# Substitutions in a minibinder against the ATP synthase epsilon chain

The target was the ATP synthase epsilon chain from Bacteroidales.

Target sequence: MLQLVIVSPSGVVSRTAVEKVSFPGEMGAFTVLQGHAPLVSGLVRGEIVYAADGREERVGIVGGFVKVCRDEVEACVEIDAAKN

Starting minibinder sequence: SERDEARRFARRIQRRASRFGIELRLLAIEYDPEDGVWYLVFRAADDDEIYVGQFPPPDAADAAAPQ

Predicted structure:
């Protein structure tokens, strides 16, 4: 499982084990799976999407940054309050 | 040039990370002709790990499978 942590300047928004997670990238949405090589990427306005316990979760963001390493996914974001 | 574009993109990543207190040091910019992308190699000061950015950035057609 991937260990997903979503943080904002005000604190931790979510900490979840997931099989995959999608991010709003500059060239469109992209998805991170287990075993992904180390990655950093910028994020734009959109939604972070992941499944937890068979339910789809969506976190609206204004923008941010993600780093991936050894199945750990840390997304540092500005939350879009209007979308959550 | 594409290399200059890749370098500017790497600096954008650095600025974005720095806003969240994550300092990335750019170590290398390497072109991979098989994938048709530039890899941007960083070291993160907070955990001393290596992270790789991609120019052009990933899109919906790119599975996030291991490289």
């Amino acid at each position: 499982m991937l260990q997903l942590v979503i943080v904002s300047p005000s604190g931790v928004v979510s900490r979840t084990a997931v099989e995959k997670v999608s991010f709003p990238g500059e060239m469109g949405a992209f998805t991170v799976l287990q075993g992904h090589a180390p990655l950093v990427s910028g994020l734009v306005r959109g939604e972070i999407v992941y499944a937890a316990d068979g339910r789809e979760e969506r976190v609206g963001i204004v923008g941010g940054f993600v780093k991936v390493c050894r199945d750990e996914v840390e997304a540092c974001v500005e939350i879009d309050a209007a979308k959550n | 040039s594409e290399r200059d574009e890749a370098r500017r993109f790497a600096r954008r990543i650095q600025r974005r990370a720095s806003r969240f207190g994550i300092e990335l040091r750019l170590l290398a910019i390497e072109y991979d002709p098989e994938d048709g992308v530039w890899y941007l190699v960083f070291r993160a000061a907070d955990d001393d790990e290596i992270y790789v950015g991609q120019f052009p950035p990933p899109d919906a057609a790119d599975a996030a499978a291991p490289q």

All structures and binding outcomes described here were computed, and none was measured in an experiment.

## Mutant 1: A64G

Ala64 lay in a loop near the binder's C terminus, where it only grazed the target's Thr31, Leu33 and His36. A64G removed its methyl group. For this variant, the predicted strength of binding persisted at about the starting level.

Gly64 formed a backbone-to-backbone hydrogen bond with target Thr31. Glycine makes a chain more flexible and more costly to hold in place, which may have offset the new bond. The starting sequence remained the working design, the best so far and the base for further substitution.

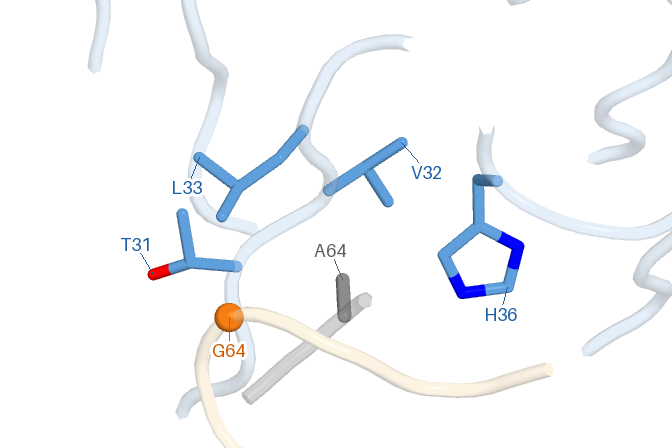
A64G beside target Thr31, Val32, Leu33 and His36, with the old side chain in gray, the new residue in orange and the target's residues in blue. The close-ups each come from a single predicted structure, whose polar contacts are dashed; the description keeps to bonds found in a majority of the models.

## Mutant 2: F9V

Phe9, in the binder's first helix, rested against target Glu26. F9V exchanged its aromatic ring for a small, branched side chain. The variant was predicted to be a stronger binder than the working design.

Val9 made no lasting contact with the target, while binder Pro58 gained packing against target Ser41. A large nonpolar ring may have been a poor neighbor for glutamate, screening its charge from water without offering a good partner. F9V was carried forward.

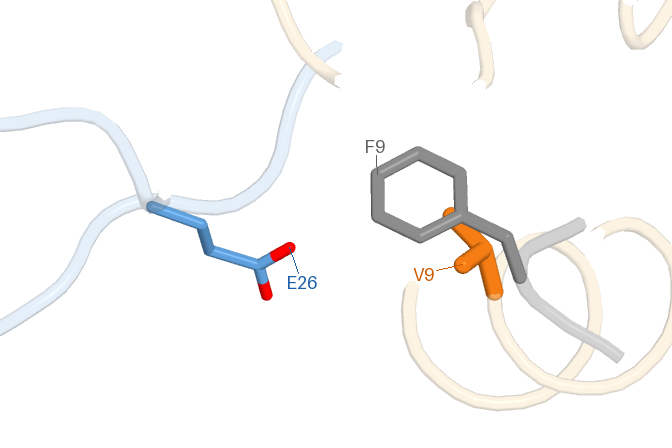
F9V on the binder, shown with target Glu26.

## Mutant 3: E49W

Glu49, on the binder's third strand, formed a salt bridge with target Arg70. E49W put the largest aromatic side chain in its place. The prediction was a probable impairment of binding, and a large one.

The mutant could not be placed reliably on the target, so its contacts were unknown. The substitution removed a charge and added bulk at once, and the lost salt bridge was therefore not necessarily to blame. The rigid indole may simply have been too large for the site. The working design kept Glu49.

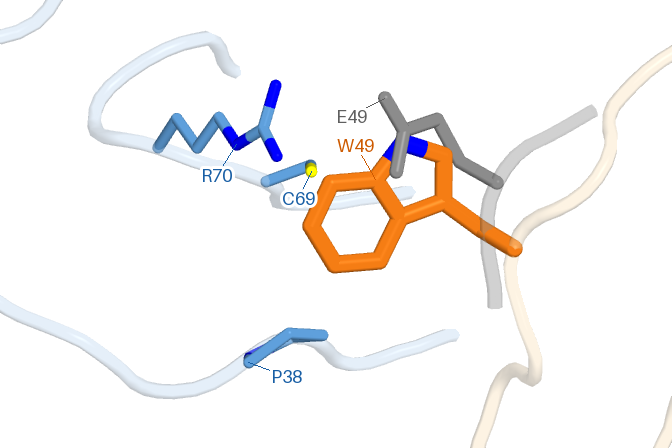
E49W with target Pro38, Cys69 and Arg70.

## Mutant 4: V52Q

Val52, also on the binder's third strand, shared a backbone hydrogen bond with target Val40. V52Q made the side chain longer and polar. In the model, the variant's engagement with the target likely remained steady.

Gln52 kept the same hydrogen bond. Because that bond used only main-chain atoms, the identity of the side chain apparently mattered little in this exchange. The substitution was not adopted.

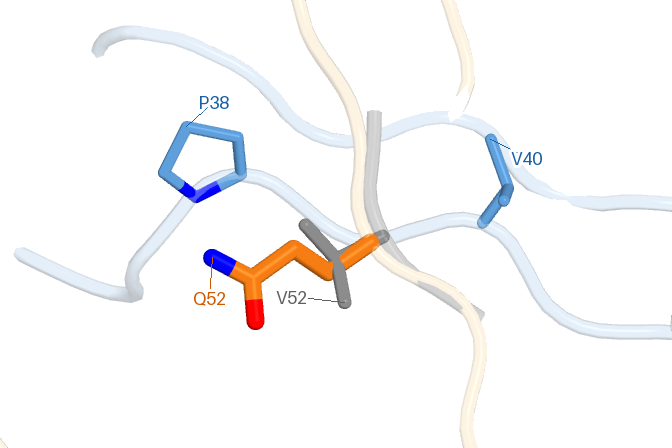
V52Q alongside target Pro38 and Val40.

## Mutant 5: Y51M

Tyr51, on the same binder strand, lay against the target's Val40, Lys67, Val68 and Cys69 and also hydrogen-bonded to Lys67. Y51M replaced its ring with a flexible thioether chain. The variant's predicted binding underperformed that of the working design by a wide margin.

No dependable bound arrangement emerged. Methionine is hydrophobic, but it lacks tyrosine's broad, flat face and hydroxyl group, and it probably could not span the same patch of the target. Tyr51 was retained.

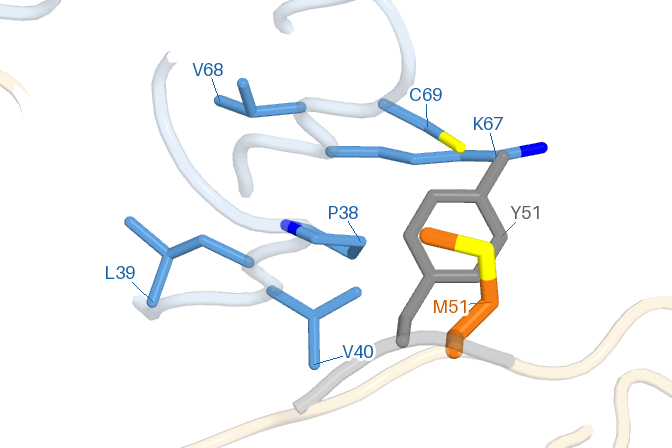
Y51M among target Pro38, Leu39, Val40, Lys67, Val68 and Cys69.

## Mutant 6: V9H

Val9, in the first helix of the working design, had no regular partner on the target. V9H introduced a compact, polar imidazole ring. With this substitution, the computed strength of binding grew.

His9 just brushed target Glu26. Elsewhere, binder Phe20 gained packing against target Gly64, and binder Pro66 against target His36. Histidine plausibly suited an acidic neighbor better than either valine or phenylalanine had, although the direct contact was so light that the benefit may have come from small adjustments across the interface. His9 entered the working design.

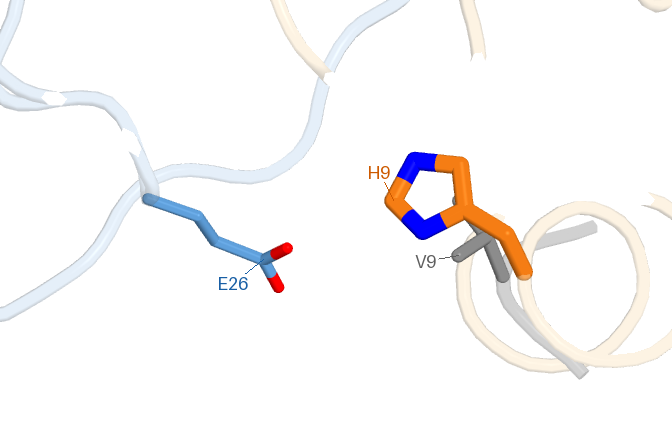
V9H near target Glu26.

## Mutant 7: H9Y

H9Y was built from the new working design, replacing the histidine that skimmed target Glu26 with a larger phenol ring. Toward the target, it was predicted to be much the weaker binder.

Tyr9 pressed against Glu26 and hydrogen-bonded to the backbone of target Gly42. Binder Arg16 traded packing on target Gly42 for Phe65, binder Phe20 traded target Gly64 for Ser8, and binder Ala63 lost target Thr31. As with phenylalanine, a large ring against Glu26 appeared unfavorable, perhaps because it disturbed the seating of the helix. A new hydrogen bond was thus no guarantee of a better interface. His9 stayed.

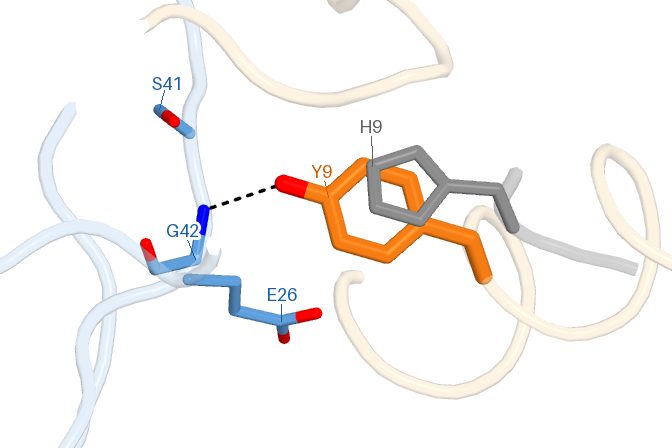
H9Y with target Glu26, Ser41 and Gly42.

## Mutant 8: I13L

Ile13, one turn farther along the binder's first helix, touched target Val40. I13L preserved its size and hydrophobicity but moved the branch point one carbon away from the backbone. The modelled effect on binding was a probable improvement.

Leu13 packed against target Ser41 instead. Binder Asp46 also came close to target Glu74, a pairing of like charges that was unlikely to help. Leucine generally fits a helix better than isoleucine does, and its shape may have matched this stretch of target strand more comfortably. I13L was carried forward along with His9.

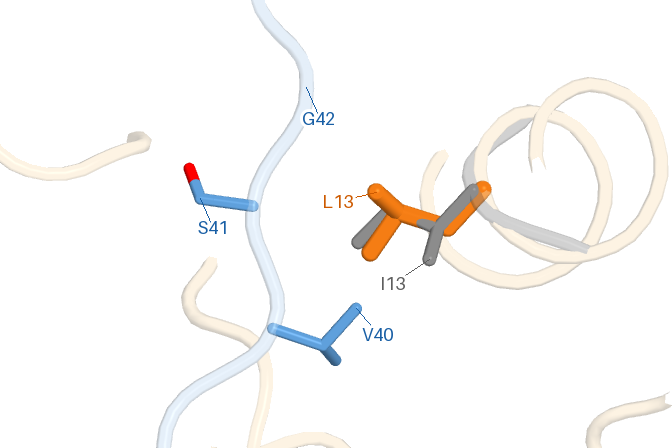
I13L beside target Val40, Ser41 and Gly42.

## Mutant 9: A17M

Ala17, in the binder's first helix, set its methyl group against target Phe65. A17M extended this side chain considerably. The variant's predicted engagement with the target likely faded, and sharply.

Met17 reached both Val40 and Phe65 of the target, and other contacts appeared, including a salt bridge from binder Glu49 to target Lys67. However, the binder's Phe20, Phe42 and Asp46 lost their respective contacts with target Pro9, Val40 and Lys67. The longer side chain seemed to wedge into a space that alanine already filled adequately, displacing established interactions. The working design kept Ala17.

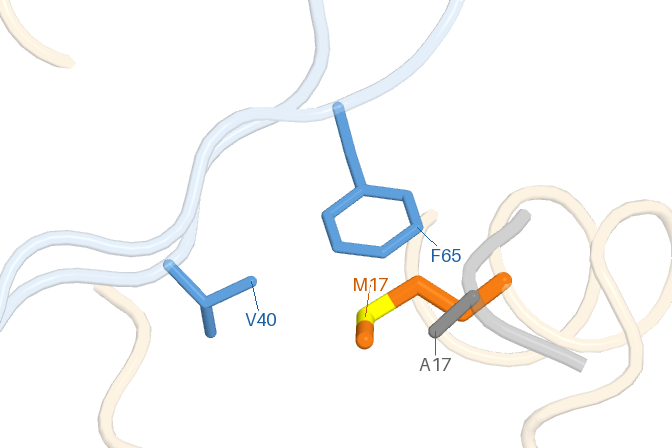
A17M with target Val40 and Phe65.

## Mutant 10: F20R

Phe20, toward the end of the binder's first helix, nestled among the target's Pro9, Gly64, Phe65, Cys76 and Val77. F20R substituted a long, positively charged side chain. In the prediction, this variant's binding fell far short of the working design's.

The mutant had no trustworthy position on the target from which to read contacts. The patch was largely nonpolar, so arginine presumably gave up the ring's close packing while also paying to withdraw its charge from water. Phe20 was retained.

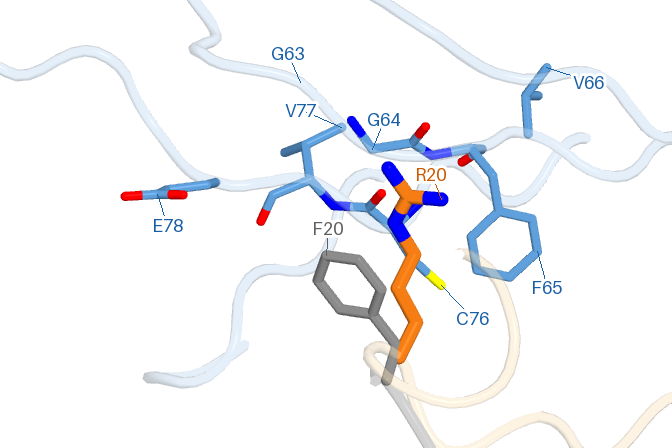
F20R laid onto the earlier design's pose, with target Gly63, Gly64, Phe65, Val66, Cys76, Val77 and Glu78.

## Mutant 11: G36V

Gly36 sat on the binder's second strand and made no sustained contact with the target. G36V added a branched side chain of a kind common in strands. The expected strength of binding held at about the same level.

Val36 likewise stayed clear of the target, which suggested that the position was too remote for this change to matter. The working design was left as it was.

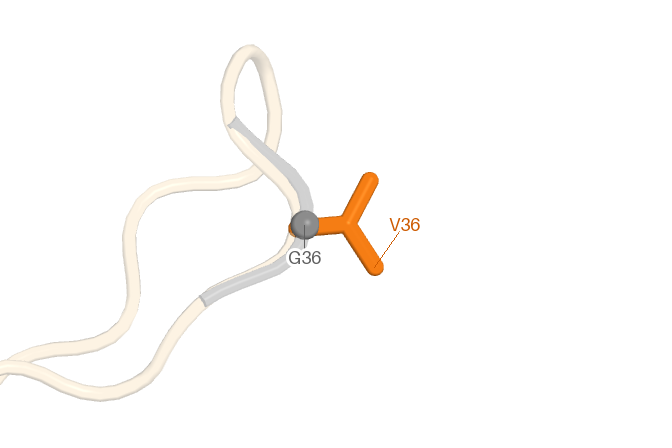
G36V, with no target residue near enough to be drawn.

## Mutant 12: P56V

Pro56 lay in the binder loop after the third strand and had no consistent target contact of its own. P56V replaced its backbone-constraining ring with valine. Compared with the working design, the variant was modelled as the weaker binder.

Val56 met target Met27, and the binder shifted on the target. Binder Tyr51 and Val52 gained contacts with target Pro38, and binder Leu24 with target Phe65, but binder Phe20 came away from target Pro9, Gly64 and Phe65. Proline may have contributed indirectly, by holding the loop in a shape compatible with the original placement. Pro56 stayed.

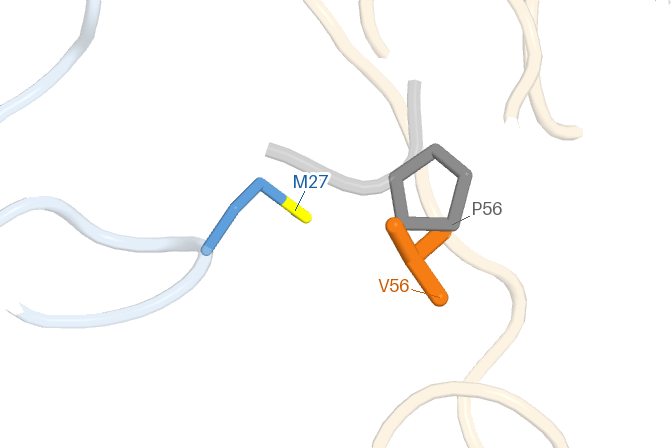
P56V next to target Met27.

## Mutant 13: I22V

Ile22, in the loop following the binder's first helix, leaned on target Phe65 and Lys67. I22V shortened it by one carbon. The calculation pointed to a probable improvement in binding.

Val22 kept the contact with Phe65 and no longer packed against Lys67. The trim may have left more room for that lysine, which paired with acidic binder residues, though the contacts alone did not establish the cause. Val22 joined His9 and Leu13 in the working design.

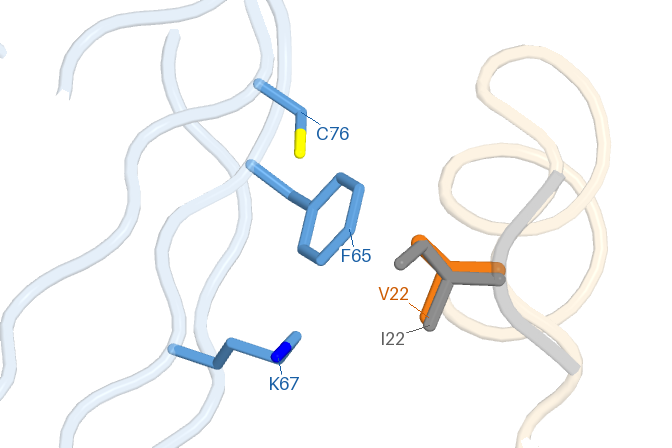
I22V with target Phe65, Lys67 and Cys76.

## Mutant 14: A17F

Binder Ala17 still faced target Phe65 from the first helix. A17F placed a second aromatic ring at that contact. The variant's modelled engagement with the target likely weakened a great deal.

Phe17 touched target Val40 and Phe65, while binder Glu49 and Gln54 gained contacts with target Lys67 and Leu39, respectively. In exchange, binder Arg16 and Val22 lost their packing on Phe65, and binder Phe42 lost Val40. Both a flexible and a rigid large side chain had now fared poorly here, which strengthened the inference that space was limiting. Ala17 was kept.

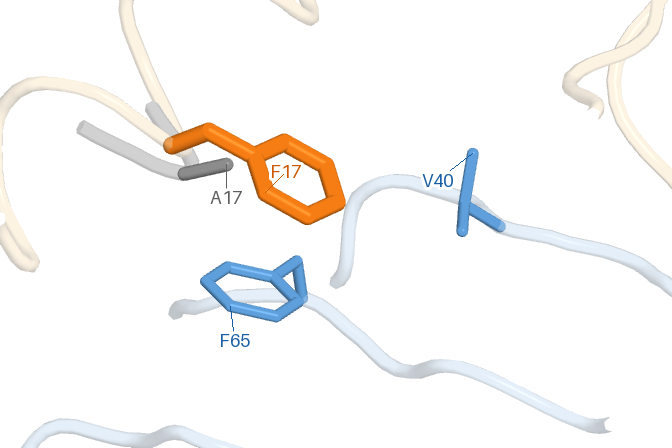
A17F beside target Val40 and Phe65.

## Mutant 15: D47V

Asp47, in the binder loop leading into the third strand, formed a salt bridge with target Lys67. D47V exchanged its carboxylate for a nonpolar group. The variant's computed binding underperformed that of the working design.

Val47 found no stable target partner. Its neighbor Asp46 also lost a salt bridge to Lys67, and binder Glu49 lost its packing on target Cys69. Asp46 was no longer close to the like-charged target Glu74, but any relief was evidently insufficient. The two aspartates appeared to work together in holding the loop against the lysine. Asp47 was retained.

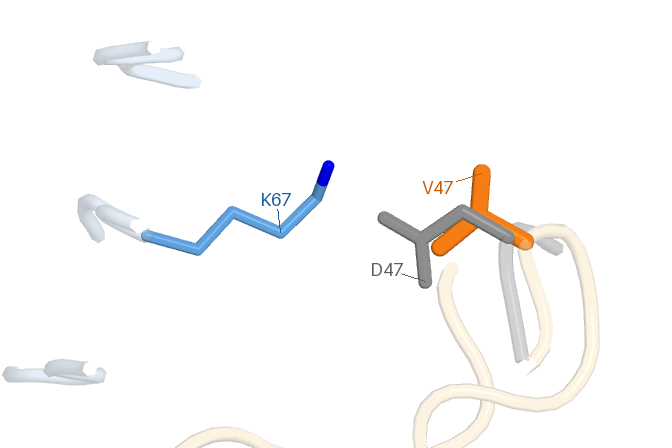
D47V near target Lys67.

## Mutant 16: E49D

In the working design, Glu49 on the third strand lay against target Cys69 and formed a salt bridge with target Arg70. E49D kept the charge on a shorter side chain. The predicted strength of binding persisted with little change.

Asp49 preserved both interactions, possibly because the long, flexible arginine could accommodate the shorter reach. The substitution was not carried forward.

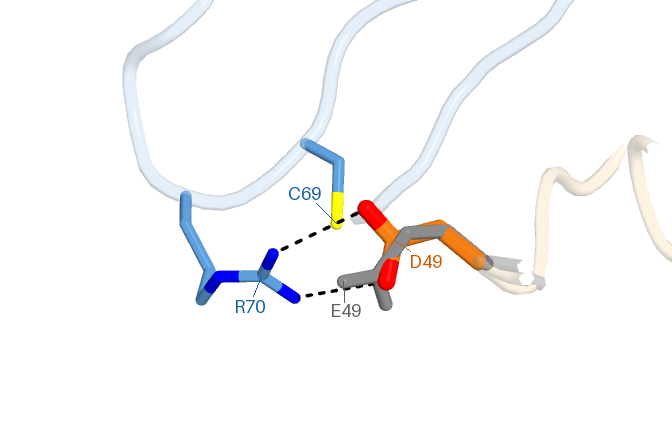
E49D with target Cys69 and Arg70.

## Mutant 17: E49M

E49M was built from the same working design, replacing the glutamate that contacted target Cys69 and Arg70 with an uncharged chain of similar length. It was predicted to bind neither appreciably more strongly nor more weakly.

Met49 packed against Arg70 without a salt bridge. Farther away, binder Ala63 exchanged packing on target Thr31 for a backbone hydrogen bond to target His36. The charge at position 49 therefore seemed dispensable, leaving bulk or rigidity as the likelier explanation for the tryptophan result. Glu49 remained.

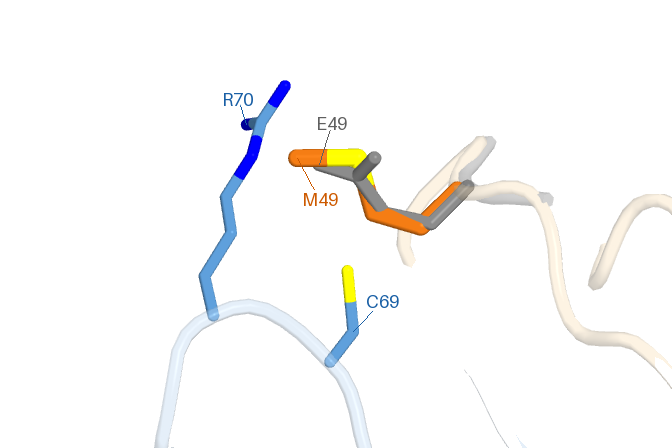
E49M beside target Cys69 and Arg70.

## The final design: F9H+I13L+I22V

The best design overall carried F9H+I13L+I22V, with position 9 having passed through valine. Its predicted binding was far better than that of the starting design, and its interface was modelled with confidence.

Final sequence: SERDEARRHARRLQRRASRFGVELRLLAIEYDPEDGVWYLVFRAADDDEIYVGQFPPPDAADAAAPQ

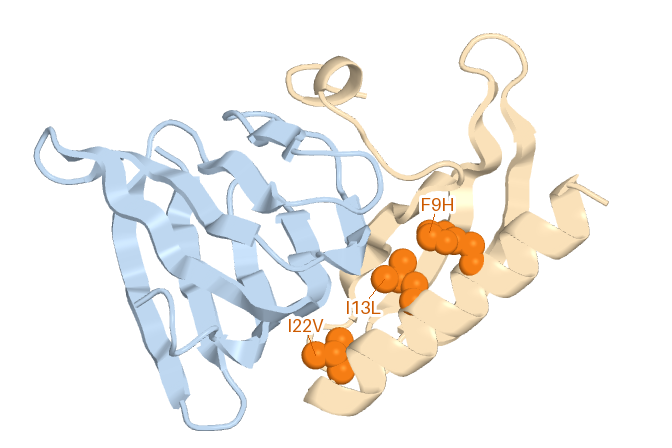
The whole final complex, with the target in pale blue, the binder in pale orange and the side chains of F9H+I13L+I22V as orange spheres.

## What the predictions favored for this target

The predictions favored a binder helix seated closely on the nonpolar surface around target Phe65. This called for an aromatic ring at binder position 20 to cover the patch formed by target Pro9, Gly64, Phe65, Cys76 and Val77, a small alanine at 17, and valine in preference to isoleucine at 22. Leucine was preferred at 13, against target Ser41, and histidine at 9, near target Glu26. Binder Arg16 supplied a salt bridge to Glu26 and hydrogen bonds to the backbone of target Leu43 and Gly64, although no substitution tested its importance.

Beside the helix, the favored designs kept Tyr51 spread across target Leu39, Val40 and Lys67 to Cys69, a backbone hydrogen bond from position 52 to target Val40, and the acidic Asp46 and Asp47 facing target Lys67. Binder position 52 accepted valine or glutamine, and position 49 accepted glutamate, aspartate or methionine.

The changes to avoid, according to the predictions, were phenylalanine or tyrosine at binder position 9, bulk at 17, arginine at 20, tryptophan at 49, and loss of the acid at 47, the tyrosine at 51 or the proline at 56. Modest changes of shape that preserved the central packing fared better than large side chains that made new contacts at their neighbors' expense.